Nanobody swaps against a Bacillaceae nucleotidyltransferase domain-containing protein

A cysteine on a strand marks this site on the target, a nucleotidyltransferase domain-containing protein from Bacillaceae. Around it lie a helix, neighbouring strands and their connecting loops.

Target sequence: MNHVDQIIQSISSLNFVCTVDIVGSHSNDTNDKYSDVDLVVHVLDEPADKALLRISYFLCEKYSPLWYDYANSLMPNKFLVSMYFENTTPFKFIDIGIINNEAQFYNKDDFKNDKWIHLMKLWVMNFKYYVRKSERFESSFNNMMASAGINDFKNHADGFKKLLNVLSTKESINKKNLWLLYNEYQIHKHLY

Starting nanobody: QLQLVESGGGLVQAGGSMRLSCAASGFTSISAWGWHRQAPGKQRELVAKITRNYINYDDSVKGRFTISRDNTKNTVYLQMNSLKVEDTAVYYCAAIIVRGYSPNRYWGQGTQVTVSS

Computed backbone of the complex, before any changes:
Amino acid sequence: MNHVDQIIQSISSLNFVCTVDIVGSHSNDTNDKYSDVDLVVHVLDEPADKALLRISYFLCEKYSPLWYDYANSLMPNKFLVSMYFENTTPFKFIDIGIINNEAQFYNKDDFKNDKWIHLMKLWVMNFKYYVRKSERFESSFNNMMASAGINDFKNHADGFKKLLNVLSTKESINKKNLWLLYNEYQIHKHLY
Amino acid sequence: QLQLVESGGGLVQAGGSMRLSCAASGFTSISAWGWHRQAPGKQRELVAKITRNYINYDDSVKGRFTISRDNTKNTVYLQMNSLKVEDTAVYYCAAIIVRGYSPNRYWGQGTQVTVSS
Repeated sequence: MNHVDQIIQSISSLNFVCTVDIVGSHSNDTNDKYSDVDLVVHVLDEPADKALLRISYFLCEKYSPLWYDYANSLMPNKFLVSMYFENTTPFKFIDIGIINNEAQFYNKDDFKNDKWIHLMKLWVMNFKYYVRKSERFESSFNNMMASAGINDFKNHADGFKKLLNVLSTKESINKKNLWLLYNEYQIHKHLY
Repeated sequence: QLQLVESGGGLVQAGGSMRLSCAASGFTSISAWGWHRQAPGKQRELVAKITRNYINYDDSVKGRFTISRDNTKNTVYLQMNSLKVEDTAVYYCAAIIVRGYSPNRYWGQGTQVTVSS
């Protein structure tokens, strides 16, 4: 059983979880090292916000991910956590989402993020947009750099490098994980 | 009409075996099946769950119970081996249908399993 299957099996074992599905373009296609795993968890007898917290706590206790980050800026009815486990490439992380179809107000105050881990996740996401030439890249990159407080970069490559340098000074950032990002950045920056 | 009918319960001595069946009618697509049990004075608890890709068991029954299904008969089974007195309960079949993001659970009427010492 591969690591993703172990994560899905573990989530599926929780009493309030009905099913866990792999969704999106990656469910049946050949994946590259930039492909994320997107999981949709269907829950019953548990409010979606509490369910996400319980899943996050459970997985943190069982697997000790190198980082996790809540997607607090999504639609009010979408509850999502991203998690990265050391046994994958630095560009593959698992998105675990619950979509609440009921008209409920989302209170995200309990979904605590570390600012620098959040910016590292944005770095990874924007690097994927950059490599894939996504139309989302320019706006997402600029938002990331503004959130990081970095205004004096010469081009995109310089921006990515400056943010990595800032992250390298932060205690919450795993240095081995960051070194892996530097290596992948060096390999791919010459494609542009 | 949507209906789940359990069968196969009864009385068995400790160490014995029993097989439960649950047949579904009126369902067009079932996303997951479950077996639950409720002992006297206790809450209903999940015993085993089967989805298209995964099977899960409660720790108290791992290695003794096996859940399986036959999609051609729209039926789920629970094979119970090495039965213990504490397995005594009413066993309920559940079918889960996911439409969009909203799961719905349907219950059978339950079947009594009694394990005597």

All structures and binding effects described here were computed, and none was measured at the bench. Numbering runs sequentially along each chain, with no antibody scheme. Every swap was made in the nanobody, on the baseline, meaning the best design up to that point.

The first design carried N56S+V98A. In CDR2, N56 had hydrogen-bonded to the backbone of target Q9 and touched target S12 and S13, while V98 in CDR3 had rested against target H42. Predicted binding was reduced. No reliable pose emerged, perhaps because both side chains were shortened.

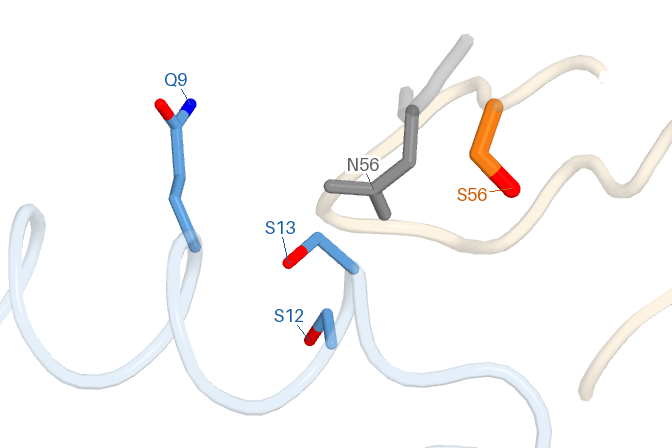
N56S beside target Q9, S12 and S13, with the old side chain gray, the new one orange and target residues blue. Each close-up shows one of several predicted models, with close polar atoms joined by dashes; some don't hold up in repeat predictions, and the text doesn't count them.

K49V+R105W replaced a CDR2 lysine that bonded to the backbone of target S12 and V17, and a CDR3 arginine that touched target L44 and formed a salt bridge with D45. The pair was predicted to weaken binding. Its placement was uncertain, plausibly because neither replacement could reproduce those polar links.

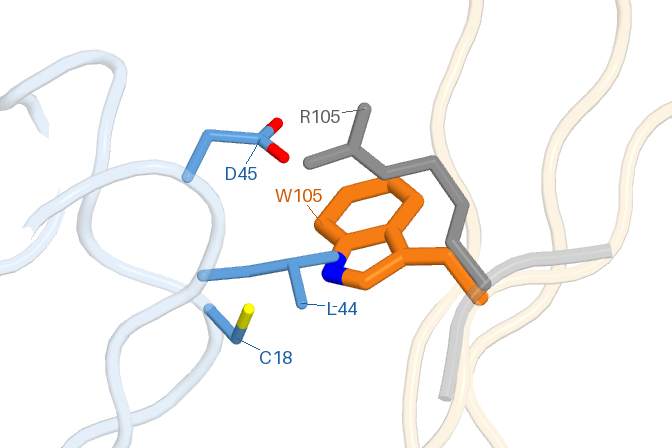
R105W, laid onto the earlier design's pose, near target C18, L44 and D45.

In A32H+Y101S, the CDR1 alanine had only grazed target C18 and T19, while the CDR3 tyrosine had covered target V40 and I99. The predicted effect was negative. Serine may be too small for that hydrophobic patch, though no dependable pose was available to check.

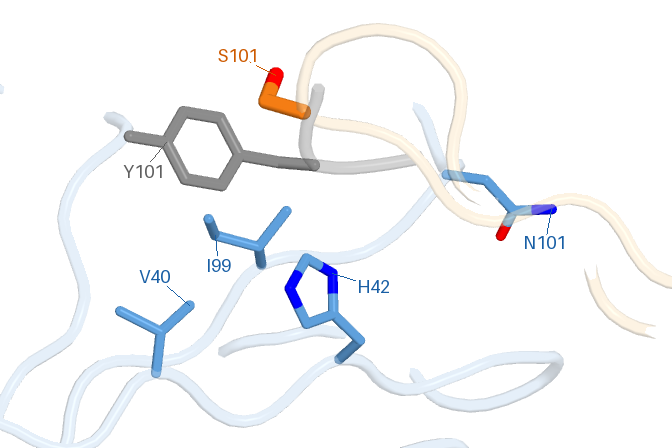
Y101S near target V40, H42, I99 and N101.

Y54R+R105T changed the arginine paired with target D45, along with a CDR2 tyrosine that bonded to target D5 and lay against I8 and Q9. This design was predicted to bind more weakly. Its pose was unresolved, with loss of the salt bridge one possible cause.

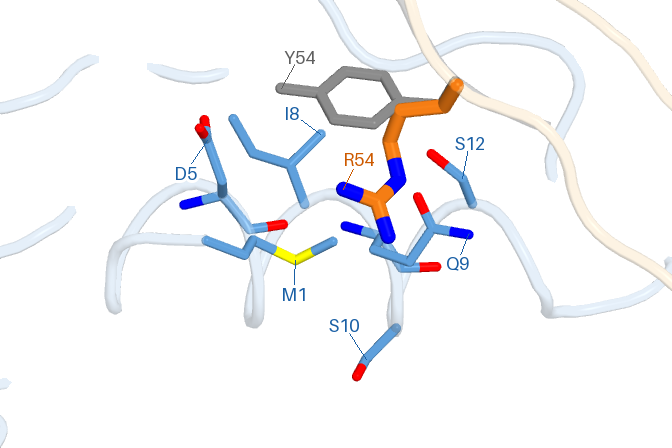
Y54R, laid onto the earlier design's pose, near target D5, I8 and Q9.

Y101M altered only the ring lying on target V40 and I99. It was predicted to destabilize the complex, and no clear pose formed. Since methionine is also hydrophobic, the patch may need the breadth or rigidity of a ring.

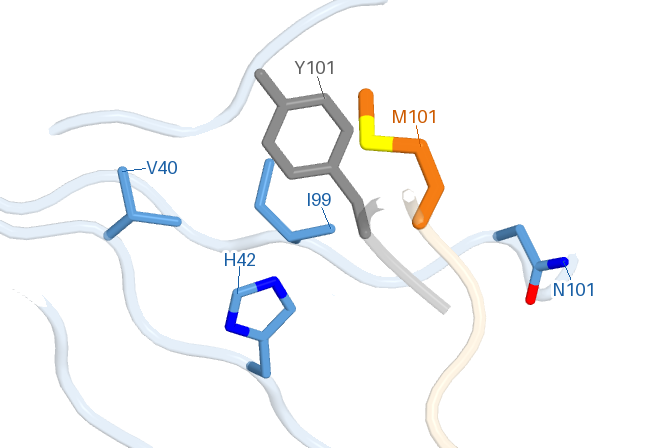
Y101M near target V40, H42, I99 and N101.

Y54A removed the tyrosine side chain that met target D5, I8 and Q9. Predicted binding improved, and this became the baseline. Alanine kept contact with target Q9, and binder P103 gained contact with target H42. Less bulk beside the helix may have let the nanobody settle better, outweighing the lost hydrogen bond.

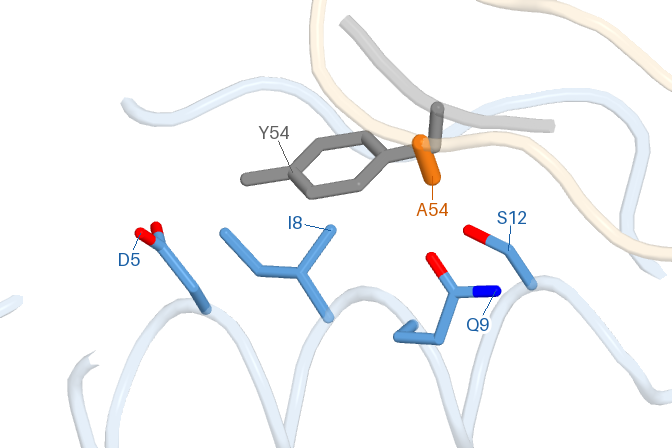
Y54A beside target D5, I8, Q9 and S12.

Next came I55P+I96T. The backbone of I55 in CDR2 had bonded to target Q9, and I96 in CDR3 had leaned on target C18. Predicted binding was reduced, with no trustworthy pose. Proline may have distorted the loop, or threonine may have been too polar beside the cysteine.

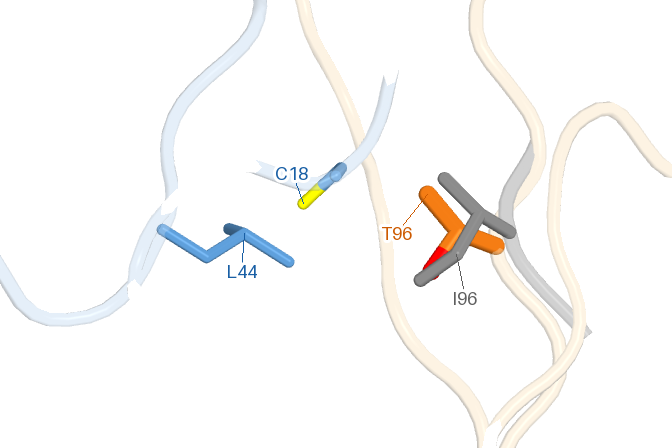
I96T near target C18 and L44.

A32I+P103V changed the alanine skimming target C18 and T19, and the CDR3 proline nestled against target C18, H42 and L44. The predicted effect was strongly negative. The nanobody could not be placed reliably, and either crowding at position 32 or a looser CDR3 could be responsible.

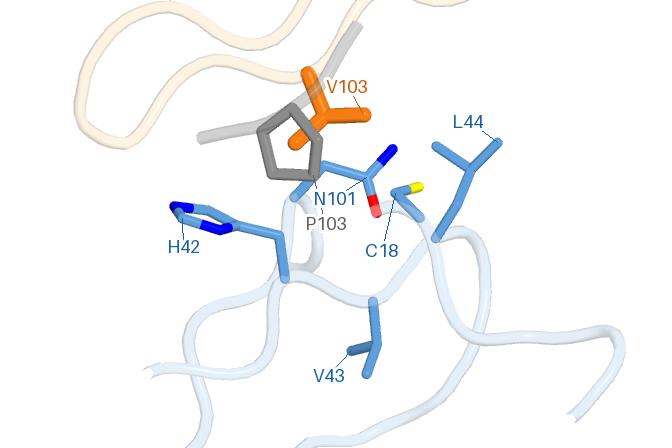
P103V near target C18, H42 and L44.

T51N+N56Y lay within CDR2, where T51 had touched target T19 and N56 had engaged target Q9, S12 and S13. The design was predicted to bind far more tightly and became the baseline. N51 hydrogen-bonded to the backbone of target S12 and C18, and Y56 lay against target N15. Binder A54 gained contact with target S12 and S13, while I55 lost its bond to target Q9. Bridging helix and strand probably helped, although this design could not separate the two swaps.

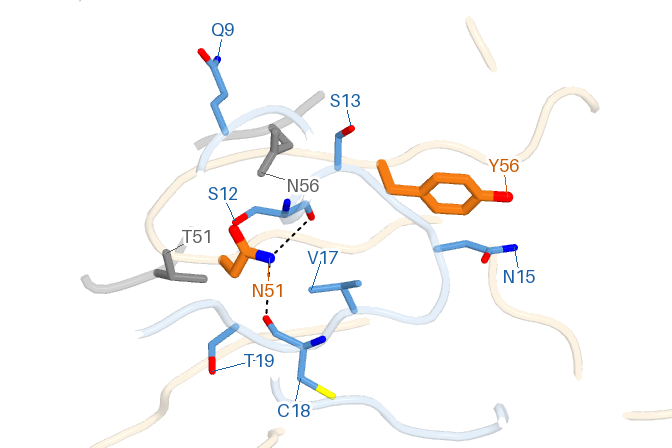
T51N+N56Y among target Q9, S12, S13, N15, C18 and T19.

N53Q+R105Q lengthened a CDR2 residue touching target I8 and replaced the arginine at target L44 and D45. It was predicted to weaken binding. Both hydrophobic contacts survived and Q53 added a bond to the backbone of target V20, but the salt bridge disappeared, which may have cost more than the new bond supplied.

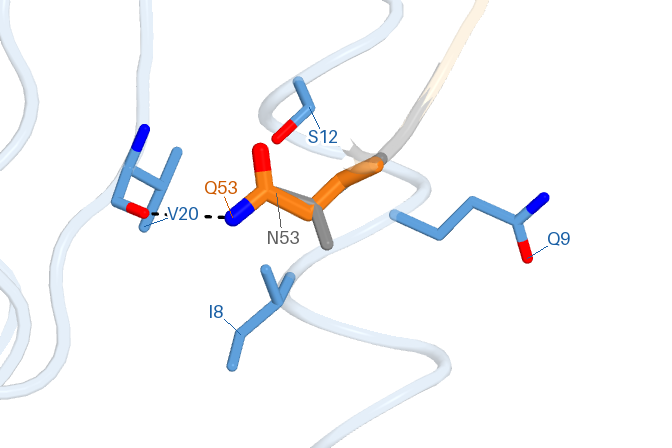
N53Q near target I8, Q9, S12 and V20.

In S31R+N53Y, the CDR1 serine had scarcely reached target T19, and the asparagine had touched target I8. The pair was predicted to stabilize the complex and joined the baseline. R31 lay against target T19 and formed a salt bridge with D21, while Y53 spread over target I8, S12 and V20. Binder P103 lost contact with target C18. The charge pair, the broader packing or both could explain the gain.

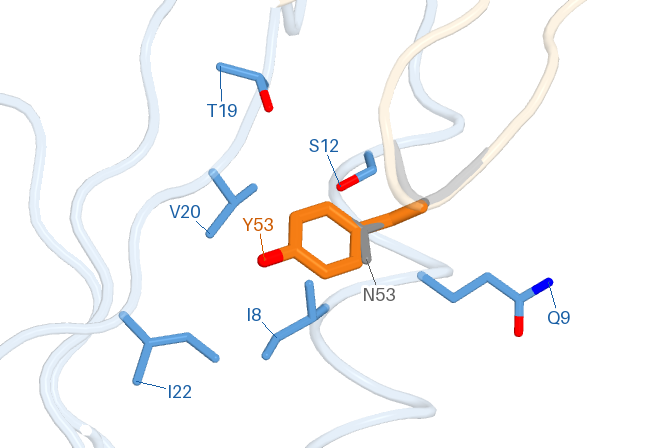
N53Y near target I8, S12 and V20.

N51V replaced the asparagine that bonded to the backbone of target S12 and C18 and touched T19. Predicted binding was greatly reduced. Valine only brushed target S12 and C18, and binder Y53 lost contact with target S12 and V20. Valine's side chain cannot hydrogen-bond, which suggests that the amide had anchored this part of CDR2.

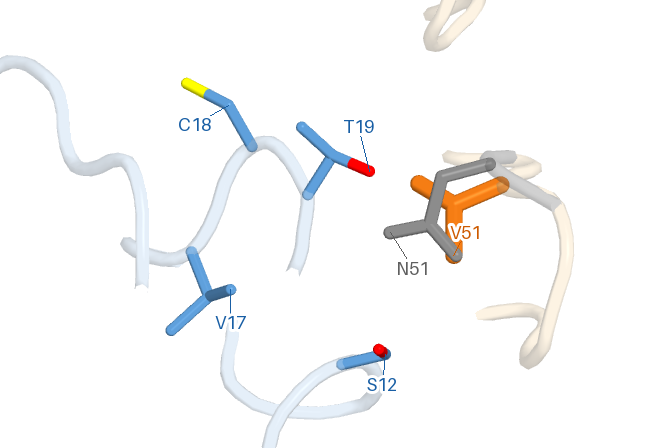
N51V beside target S12, V17, C18 and T19.

P103L exchanged the proline resting on target H42 and L44. The design was predicted to bind far more weakly. Leucine kept both contacts, but binder S102 lost its hydrogen bond to target N101. Together with the earlier valine swap, this suggests that proline's constrained backbone shaped CDR3.

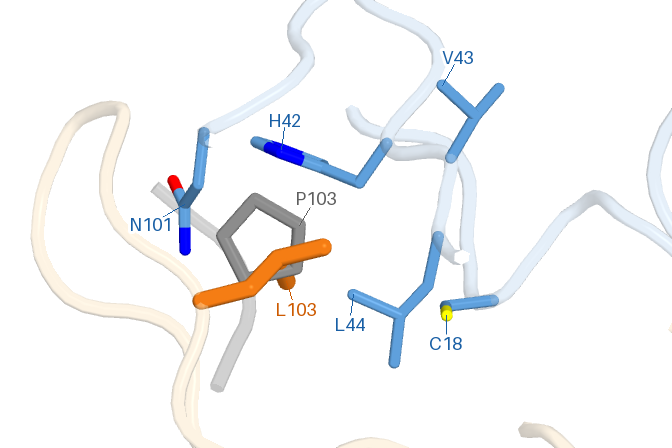
P103L near target H42, L44 and N101.

K49W+N51Y put aromatic rings where K49 had bonded to the backbone of target S12, L14 and V17, and N51 to that of target S12 and C18. The predicted effect was strongly negative, and no credible pose remained. The rings were probably too bulky for these close polar contacts.

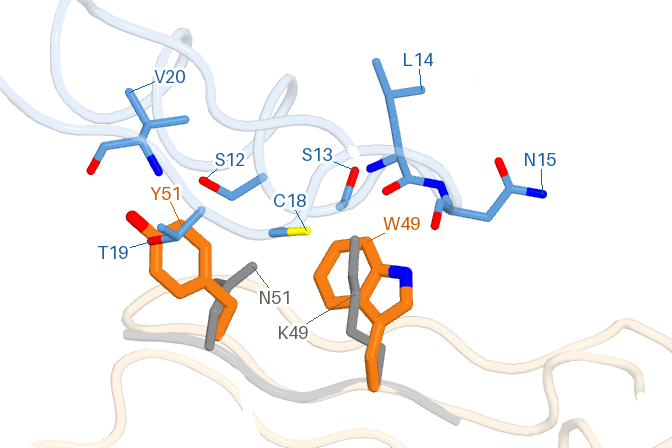
K49W+N51Y, laid onto the earlier design's pose, near target S12, L14 and C18.

A54Y restored the starting tyrosine where alanine touched target S12 and S13. Predicted binding was reduced. Tyrosine kept those contacts, but binder K49 and N51 lost their bonds to target S12. Binder L46 also left target N15, although K49 gained a bond to that residue's backbone. Bulk here apparently displaced the neighbouring hydrogen bonds.

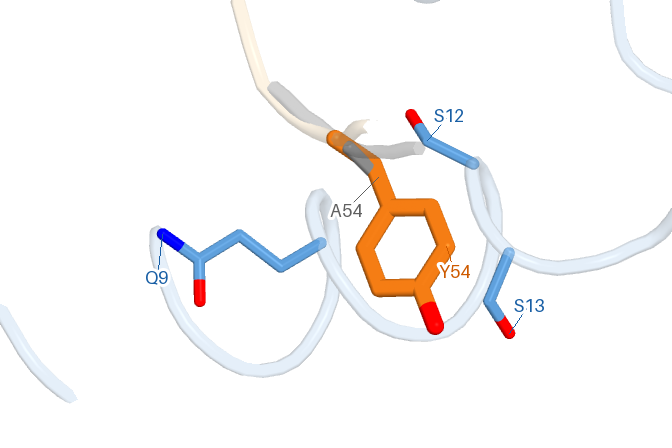
A54Y beside target Q9, S12 and S13.

Y53F+S102T altered the ring on target I8, S12 and V20, and the CDR3 serine bonded to target N101. Predicted binding was essentially unchanged, and the baseline stayed. Both positions kept their contacts, and binder I96 also reached target L44. The tyrosine hydroxyl thus seemed dispensable, while threonine could bond as serine had.

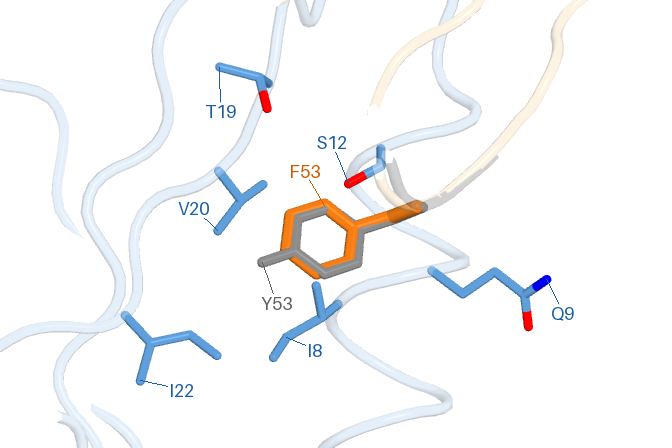
Y53F near target I8, S12 and V20.

N51T+S102Y changed the asparagine linking target S12 and C18, and the serine bonded to target N101. It was predicted to weaken binding sharply. T51 hardly met target S12 and C18, and Y102 lay against target I99 and N101 without the hydrogen bond. Binder Y53 lost target S12 and V20, and binder Y101 lost target V40. The resemblance to N51V implicates the missing amide, though Y102 may have contributed.

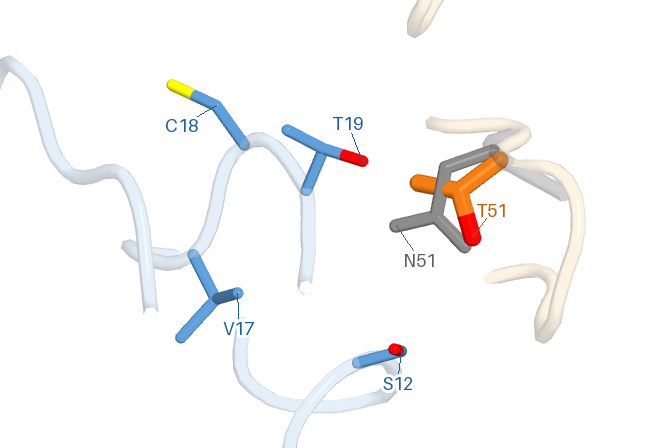
N51T beside target S12, V17, C18 and T19.

The best design overall carried S31R+T51N+N53Y+Y54A+N56Y. It was predicted to bind far more tightly than the starting nanobody, with a confidently modelled interface.

Final sequence: QLQLVESGGGLVQAGGSMRLSCAASGFTSIRAWGWHRQAPGKQRELVAKINRYAIYYDDSVKGRFTISRDNTKNTVYLQMNSLKVEDTAVYYCAAIIVRGYSPNRYWGQGTQVTVSS

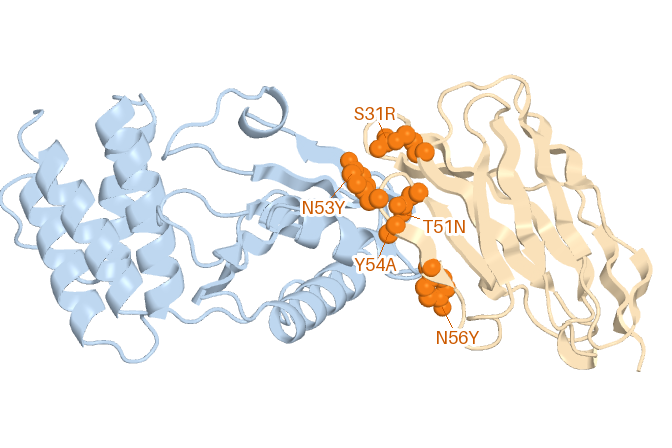
The whole final complex, with the target pale blue, the binder pale orange and side chains that differ from the start as orange spheres.

On this target, the predictions favored a CDR2 that hydrogen-bonds to the backbone from S12 to C18, through binder K49 and N51. They favored a small residue at binder position 54, and accepted either tyrosine or phenylalanine at 53 over target I8 and V20. Binder Y56 on target N15 and binder R31 at target D21 belonged to favorable pairs, as did Y53, but their separate contributions remained unknown.

In CDR3, the predictions favored tyrosine at 101 over target V40 and I99, proline at 103 against target H42 and L44 and, on evidence from paired swaps only, a small hydroxyl side chain at 102, hydrophobic residues at 96 and 98, and arginine at 105 facing target D45. They argued against losing the amide at 51, adding bulk at 54, or treating another hydrophobic side chain as a substitute for binder Y101 or P103.